A binder for the gas vesicle protein GvpU faces a mixed surface, where leucine and phenylalanine side chains lie close to charged and polar ones. The chemical problem is to cover the oily groups without leaving the polar ones short of partners.

The target sequence is: MDDLLLTFVKAANQHDFSLDITLNVNGALVTGTTVSAKKYLEAISRSLEDGNDVSQSISEKLSKASQSANESSQGEVRFVHLKDAQVYNGDSLPTPSEEKFYWRGKAEEVDGFFLGKIDAKEG

The starting minibinder, 64 residues long, is: QNVPPGMSEKQLEQFPKILFEEFMKENGIKEPTKEVALQMKKYVKRKFGFAERFYQTFDRLFLN

Structure prediction before any mutation:
């Protein structure tokens, strides 16, 4: 577990300090921008709010959970939350598609990282 | 131009402040002083090994 990565996670949750980052997770590269746990949950909640009754129920629970997401993480497993995420699994194109998504993963499962994003459409 | 890889100049201005706030919380420190800033700098150098440009920014913000 990398103390610098955990510092970036804390900075996102406590200070809304976002960074472009690329994580090595079990041989894959996960690239994106760090966000707070709150912003992650709000985004997932919004994606579900127009669905069926089950999706709407989950959306409401996630929205309520987001109100305290940045404040309640003490001594628990820590997560990295990314927006605009893509996964690269050995190919020059992201998997499963070039679409970007919100990503969540355990900080302890990150083998390494660097700051900056990989983007297949390099500008 | 003299930013660490992956951080903009604005982010480089913000990050040392965030680190200092977190250092004070972790150590129960209520008042930021130059002595605390020096102790924090030693800790960060041993633990993280950032590029010298980071420490120059830190010095400007907290020690100069």

Every structure and binding outcome here comes from prediction, and none from experiment. Each mutant is built on and compared with the template, the best design so far, and replaces it only if predicted to bind better. Mutations are always in the binder.

## Ile18→Gln

Ile18, in the binder's first helix, rests against the target's His15 and Phe17. Does Ile18→Gln raise predicted binding?

It doesn't; it lowers it sharply, and the mutant has no reliable docked position. A polar amide is probably a poor replacement for hydrocarbon against these rings.

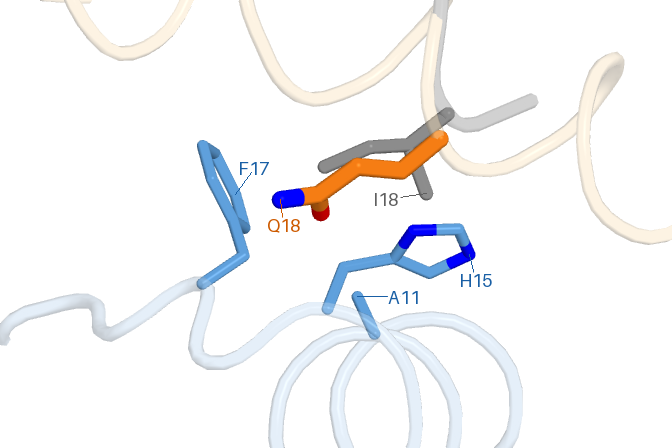
Ile18→Gln is overlaid on the template's pose by target Ala11, His15 and Phe17, with the old side chain gray, the new orange and the target blue. In every panel, a dashed line is a polar contact in that particular model; the discussion ignores those that don't recur across predictions.

## Positions 1, 4, 17 and 46

Imagine Gln1→Ser and Pro4→Leu in the opening loop, Lys17→Arg in the first helix and Arg46→Glu in the second. None of the old residues touches the target consistently. How would predicted affinity compare?

It is higher, and all four mutations enter the template. Only the binder's new Leu4 reaches the target, grazing Leu115. That oily contact may help, but no single mutation can be credited.

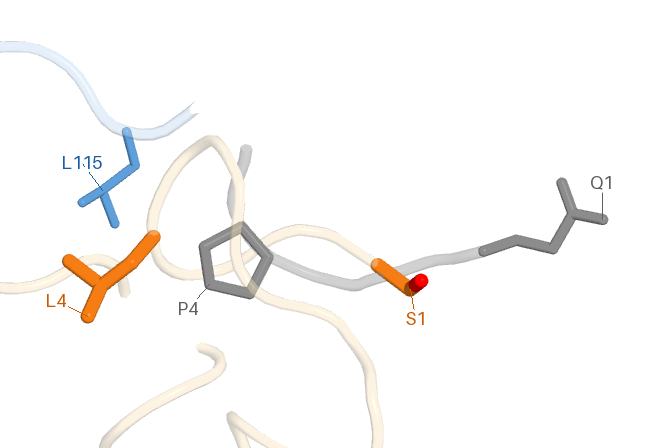
Pro4→Leu and Gln1→Ser are shown with target Leu115.

## Gly6→Pro

Gly6, in the opening loop, just brushes target Leu115. Would Gly6→Pro leave predicted binding unaffected?

No, it drops. Pro6 settles against Leu115, but the binder's Met7 loses its contact there. Following Pro5, another proline may restrict the loop too much for both residues to reach.

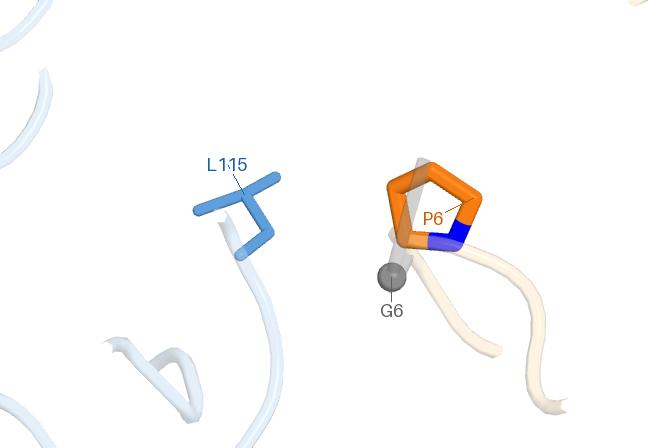
Gly6→Pro is shown with target Leu115.

## Phe48→Pro

Phe48, in the second helix, covers the target's Asp3 and Leu4. Does Phe48→Pro strengthen the modelled binding?

It weakens it greatly, leaving no dependable pose. Proline removes a broad nonpolar surface and lacks the backbone NH that a helix uses, so both contact and fold may suffer.

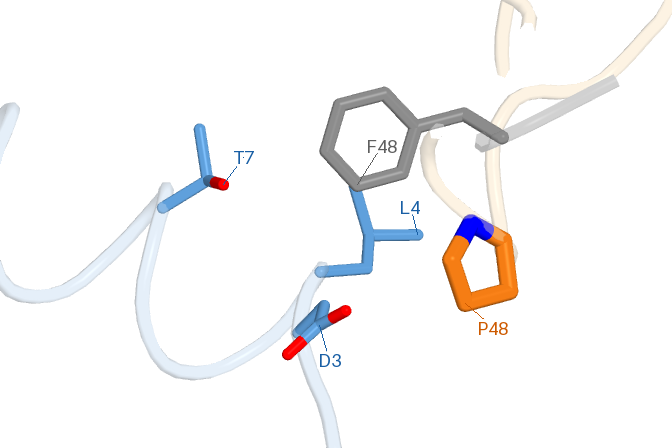
Phe48→Pro is shown with target Asp3, Leu4 and Thr7.

## Ile18→Phe

In the current template, Ile18 sits among target Ala11, His15 and Phe17. With only Ile18→Phe changed, what affinity would you expect?

Predicted affinity is lower, and the mutant's placement is uncertain. Phenylalanine is hydrophobic too, so its size and flat shape are the likely trouble.

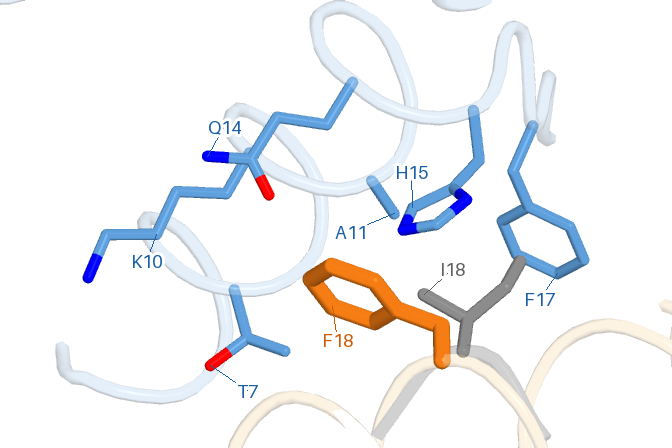
Ile18→Phe is shown amid target residues including Ala11, His15 and Phe17.

## Glu26→Asp

Glu26, in the first helix, forms a salt bridge with target Lys10. Is predicted binding indifferent to Glu26→Asp?

Yes, essentially, so the template keeps Glu26. Aspartate makes the same bridge, presumably because the flexible lysine can meet a shorter acid.

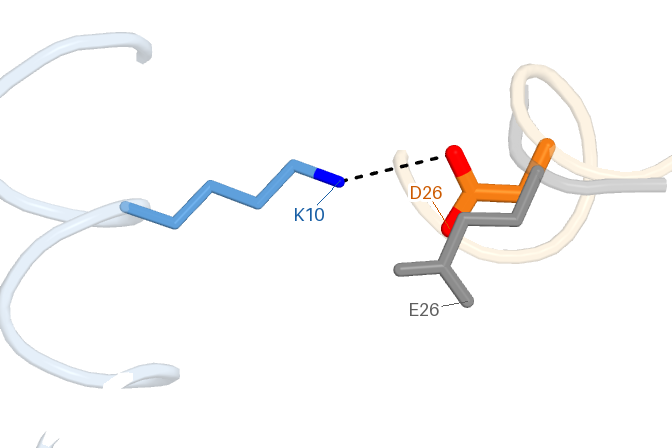
Glu26→Asp is shown with target Lys10.

## Glu22→Ser

Glu22, a helical turn earlier, lies along target Lys10 and hydrogen-bonds to His15. Does Glu22→Ser improve predicted binding?

No, it worsens it. Ser22 loses both interactions and only skims target Gln14. Serine is polar but seems too short to span the gap.

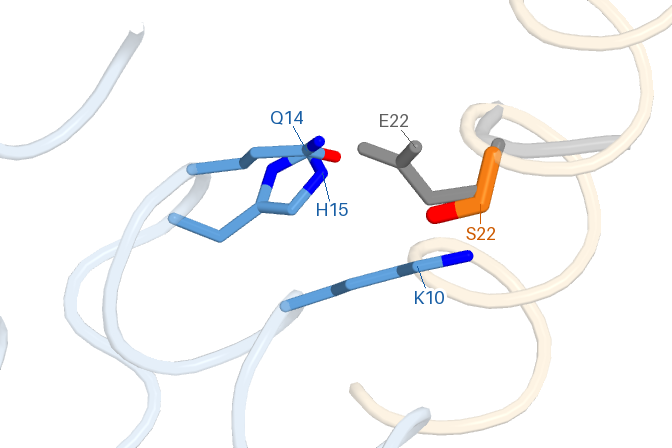
Glu22→Ser is shown with target Lys10, Gln14 and His15.

## Gln14→Arg

The binder's Gln14, in the first helix, leans on target Phe17. How would a version with Gln14→Arg compare?

Its predicted affinity is roughly unchanged, and Gln14 stays. Arginine keeps the Phe17 contact and adds a hydrogen bond to the backbone of target His15. Such a bond may gain little over the bonds to water it replaces.

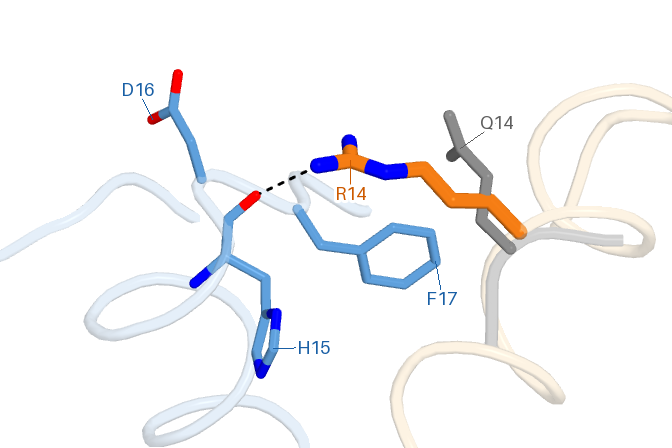
Gln14→Arg is shown with target His15, Asp16 and Phe17.

## Phe15→Asp

Phe15, also in the first helix, nestles against target Thr7, Phe8 and Phe17. Would Phe15→Asp leave modelled binding as it is?

No, it falls steeply, and no credible complex emerges. The likely cost is twofold: aromatic contact disappears, and a charge that prefers water faces an oily patch.

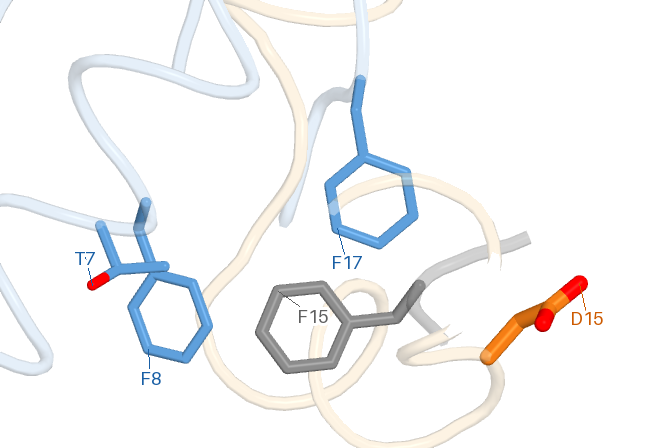
Phe15→Asp is overlaid on the template's pose by target Thr7, Phe8 and Phe17.

## Met7→Gln

From the opening loop, Met7 reaches target Phe8, Phe17, Leu19 and Leu115. Does Met7→Gln raise predicted binding?

It lowers it drastically, and the docking becomes unreliable. Glutamine is about as long as methionine, which points to polarity as the problem in this hydrophobic cluster.

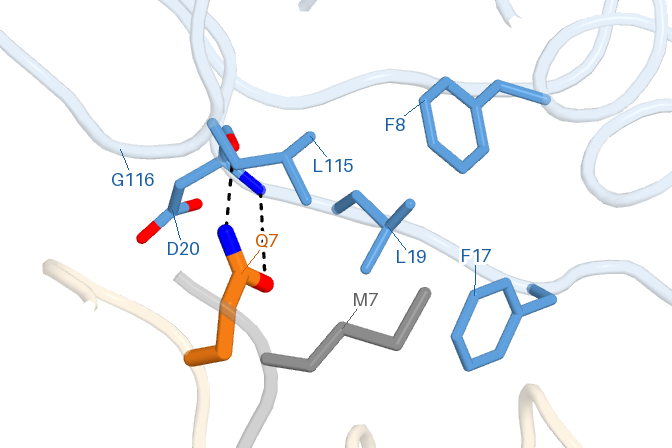
Met7→Gln is shown amid target residues including Phe8, Phe17, Leu19 and Leu115.

## Pro5→Ala

Pro5, in the same loop, makes glancing contact with target Leu115. Suppose Pro5→Ala is the only difference: how does computed affinity compare?

It is higher, and Ala5 joins the template. Alanine has no lasting contact itself, but the binder's Val3 now meets the target's Leu4 and Phe113. Removing the proline ring plausibly lets the loop lie more favorably.

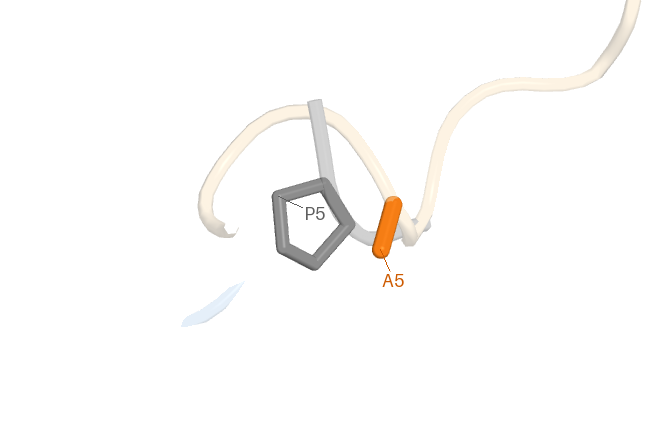
Pro5→Ala is shown with no target residue near enough to draw.

## Val3→Ile

Val3 now rests on the target's Leu4 and Phe113. Would predicted binding hold steady with Val3→Ile?

It would, and Val3 remains. Isoleucine keeps those contacts and also reaches target Leu115, but extra contact near a chain end may be too loosely held to matter.

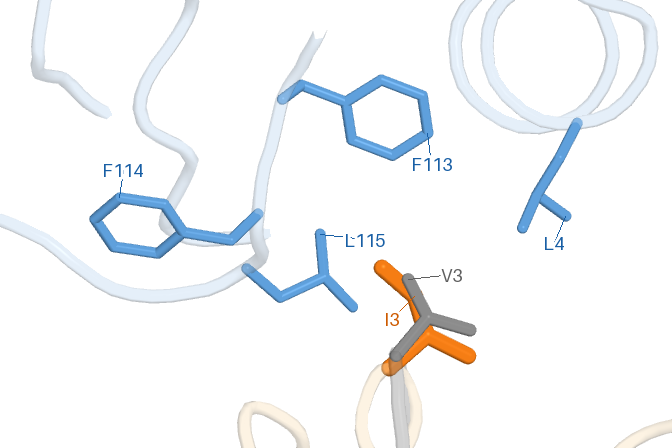
Val3→Ile is shown with target Leu4, Phe113, Phe114 and Leu115.

## Ile18→Phe with Ala5 present

Ile18 still touches target Ala11, His15 and Phe17. On this template, does Ile18→Phe increase predicted binding?

No, it reduces it greatly. Phe18 meets His15 and Phe17 but loses Ala11, while the binder's Glu21 gains a hydrogen bond to His15. The ring apparently cannot sit as isoleucine does, and the new bond does not compensate.

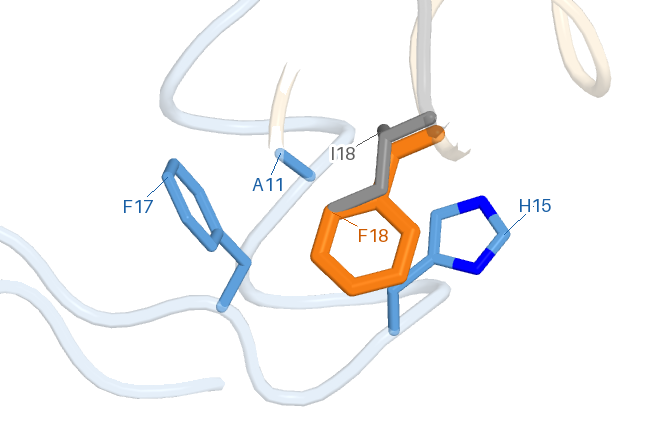
Ile18→Phe is shown with target Ala11, His15 and Phe17.

## Positions 18, 21, 22 and 48

Picture Ile18→Val, Glu21→Asn, Glu22→Ala and Phe48→Ile together. In the template, the first three all touch target His15, with Ile18 also on Ala11 and Phe17 and Glu22 on Lys10; Phe48 covers target Asp3 and Leu4. Where would predicted affinity land?

It lands far lower, with no trustworthy pose. Every side chain shrinks, probably thinning the interface in both helices, though the blame cannot be divided.

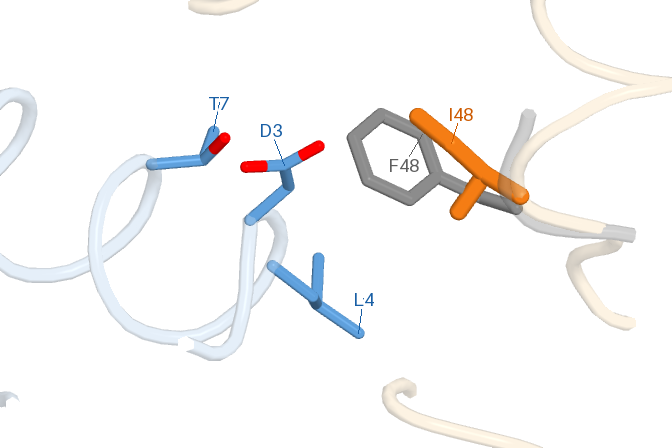
Phe48→Ile is overlaid on the template's pose by target Asp3, Leu4 and Thr7.

## Positions 15, 18, 19 and 21

Phe15→Thr, Ile18→Thr, Leu19→Trp and Glu21→Leu all alter the first helix. Phe15 and Ile18 share target Phe17, the binder's Leu19 grazes target Thr7, and Glu21 lies against His15. Is predicted binding unaffected?

No, it plunges, and the model cannot place the binder with confidence. Small polar threonines at 15 and 18 are plausible culprits, given the earlier polar replacements, but neither is tested alone.

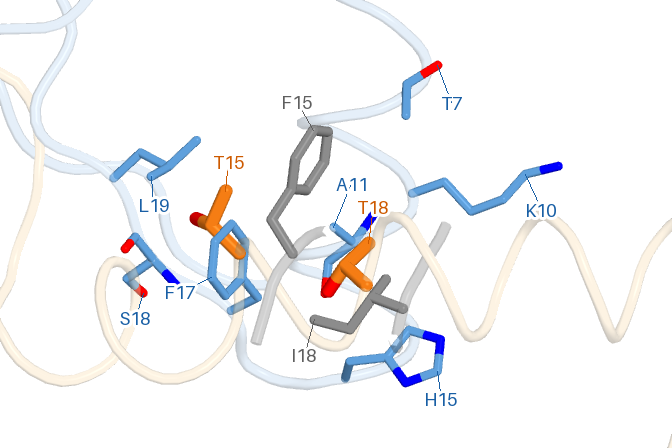
Phe15→Thr and Ile18→Thr are overlaid on the template's pose by target residues including Thr7, Ala11, His15 and Phe17.

## Leu19→Gln

The binder's Leu19, in the first helix, has only slight contact with target Thr7. Does Leu19→Gln raise predicted binding?

It doesn't; it lowers it sharply. Gln19 grazes Thr7 just as leucine does, so the contacts don't explain this. Leucine may support the binder's own fold.

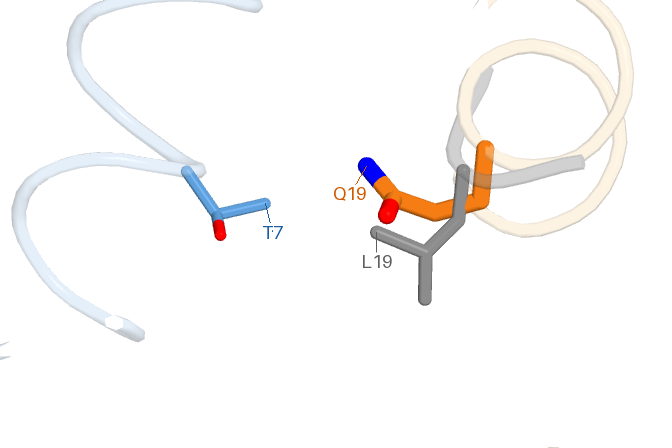
Leu19→Gln is shown with target Thr7.

## Positions 6, 23, 26 and 51

Consider Gly6→Pro, Phe23→Tyr, Glu26→Asp and Ala51→Gly. Gly6 brushes target Leu115 and Glu26 pairs with Lys10, while helical Phe23 and loop residue Ala51 make no regular target contact. How would predicted affinity compare?

It is about the same, and none of these is kept. Pro6 lies against Leu115, Asp26 preserves the salt bridge, and the binder's Leu4 gains target Phe8. Meanwhile Val3, Met7 and Gln11 lose target Phe113, Phe8 and Leu19, respectively. Gains and losses may cancel.

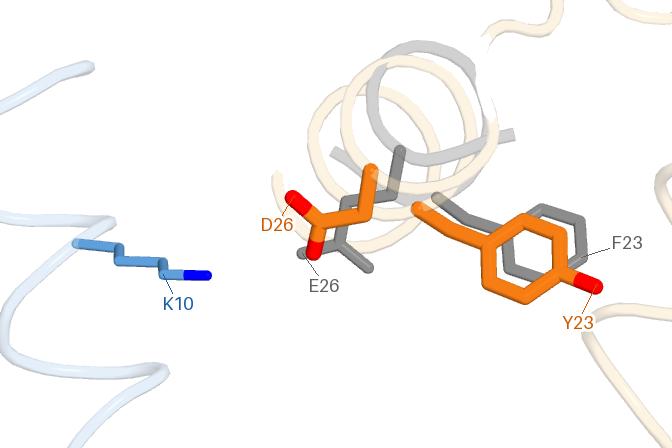
Glu26→Asp and Phe23→Tyr are shown with target Lys10.

## Gly6→Pro with Ala5 present

Gly6 still only skims target Leu115, and now follows alanine. Would Gly6→Pro alone leave predicted binding unchanged?

No, it rises, and Pro6 enters the template. Proline again rests on Leu115, but this time Met7 keeps its own contact there, although Met7 loses target Phe8 and Val3 loses Phe113. The contrast with the Pro5 template suggests that proline suits position 6 when its neighbor leaves the loop some freedom.

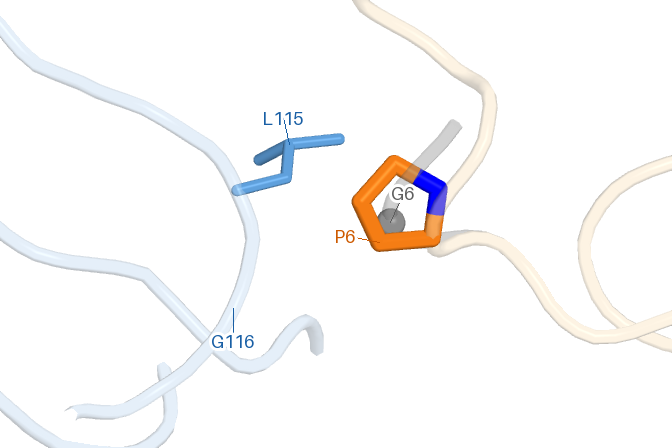
Gly6→Pro is shown with target Leu115 and Gly116.

## Positions 18, 21, 47 and 50

Take Ile18→Trp, Glu21→Leu, Lys47→His and Phe50→Leu. Ile18 meets target Ala11, His15 and Phe17, and Glu21 touches His15. Lys47, in the second helix, forms a salt bridge with target Asp3, and Phe50, in the following loop, covers target Leu4. Does this set improve predicted binding?

No, it weakens it severely, leaving the pose undetermined. Tryptophan may crowd position 18, and mostly uncharged histidine is a poor partner for aspartate, but the effects cannot be separated.

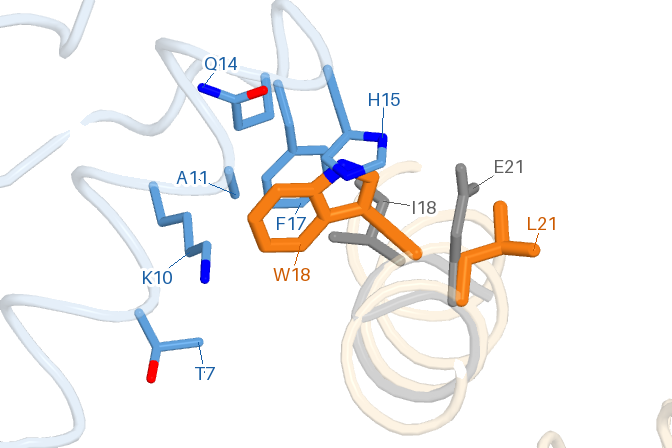
Ile18→Trp and Glu21→Leu are overlaid on the template's pose by target residues including Ala11, His15 and Phe17.

## What the predictions favor

The best design overall carries Gln1→Ser, Pro4→Leu, Pro5→Ala, Gly6→Pro, Lys17→Arg and Arg46→Glu. It has a confidently modelled interface and is predicted to bind far better than the starting design.

Its sequence is: SNVLAPMSEKQLEQFPRILFEEFMKENGIKEPTKEVALQMKKYVKEKFGFAERFYQTFDRLFLN

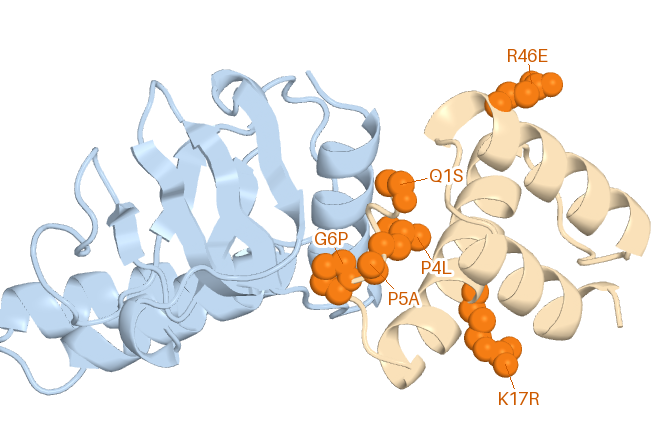
The final complex shows the target in pale blue and the binder in pale orange, with side chains that differ from the start as orange spheres.

The predictions favor hydrophobic cover around the target's Phe17: flexible Met7, aromatic Phe15 and compact, branched Ile18, with Gln11 alongside hydrogen-bonding to the backbone of target Ser18. The binder's Val3, Phe48 and Phe50 cover the target's Leu4, and Pro6, preceded by alanine, joins Met7 on target Leu115.

Among the polar contacts, they favor the reach of Glu22 toward target Lys10 and His15, and accept either acid at 26 and glutamine or arginine at 14. Lys47 pairs with target Asp3, though it is never tested alone.

They disfavor polar replacements at binder positions 7, 15, 18 and 19, a bulky ring at 18, serine at 22, proline at 48, and consecutive prolines at 5 and 6.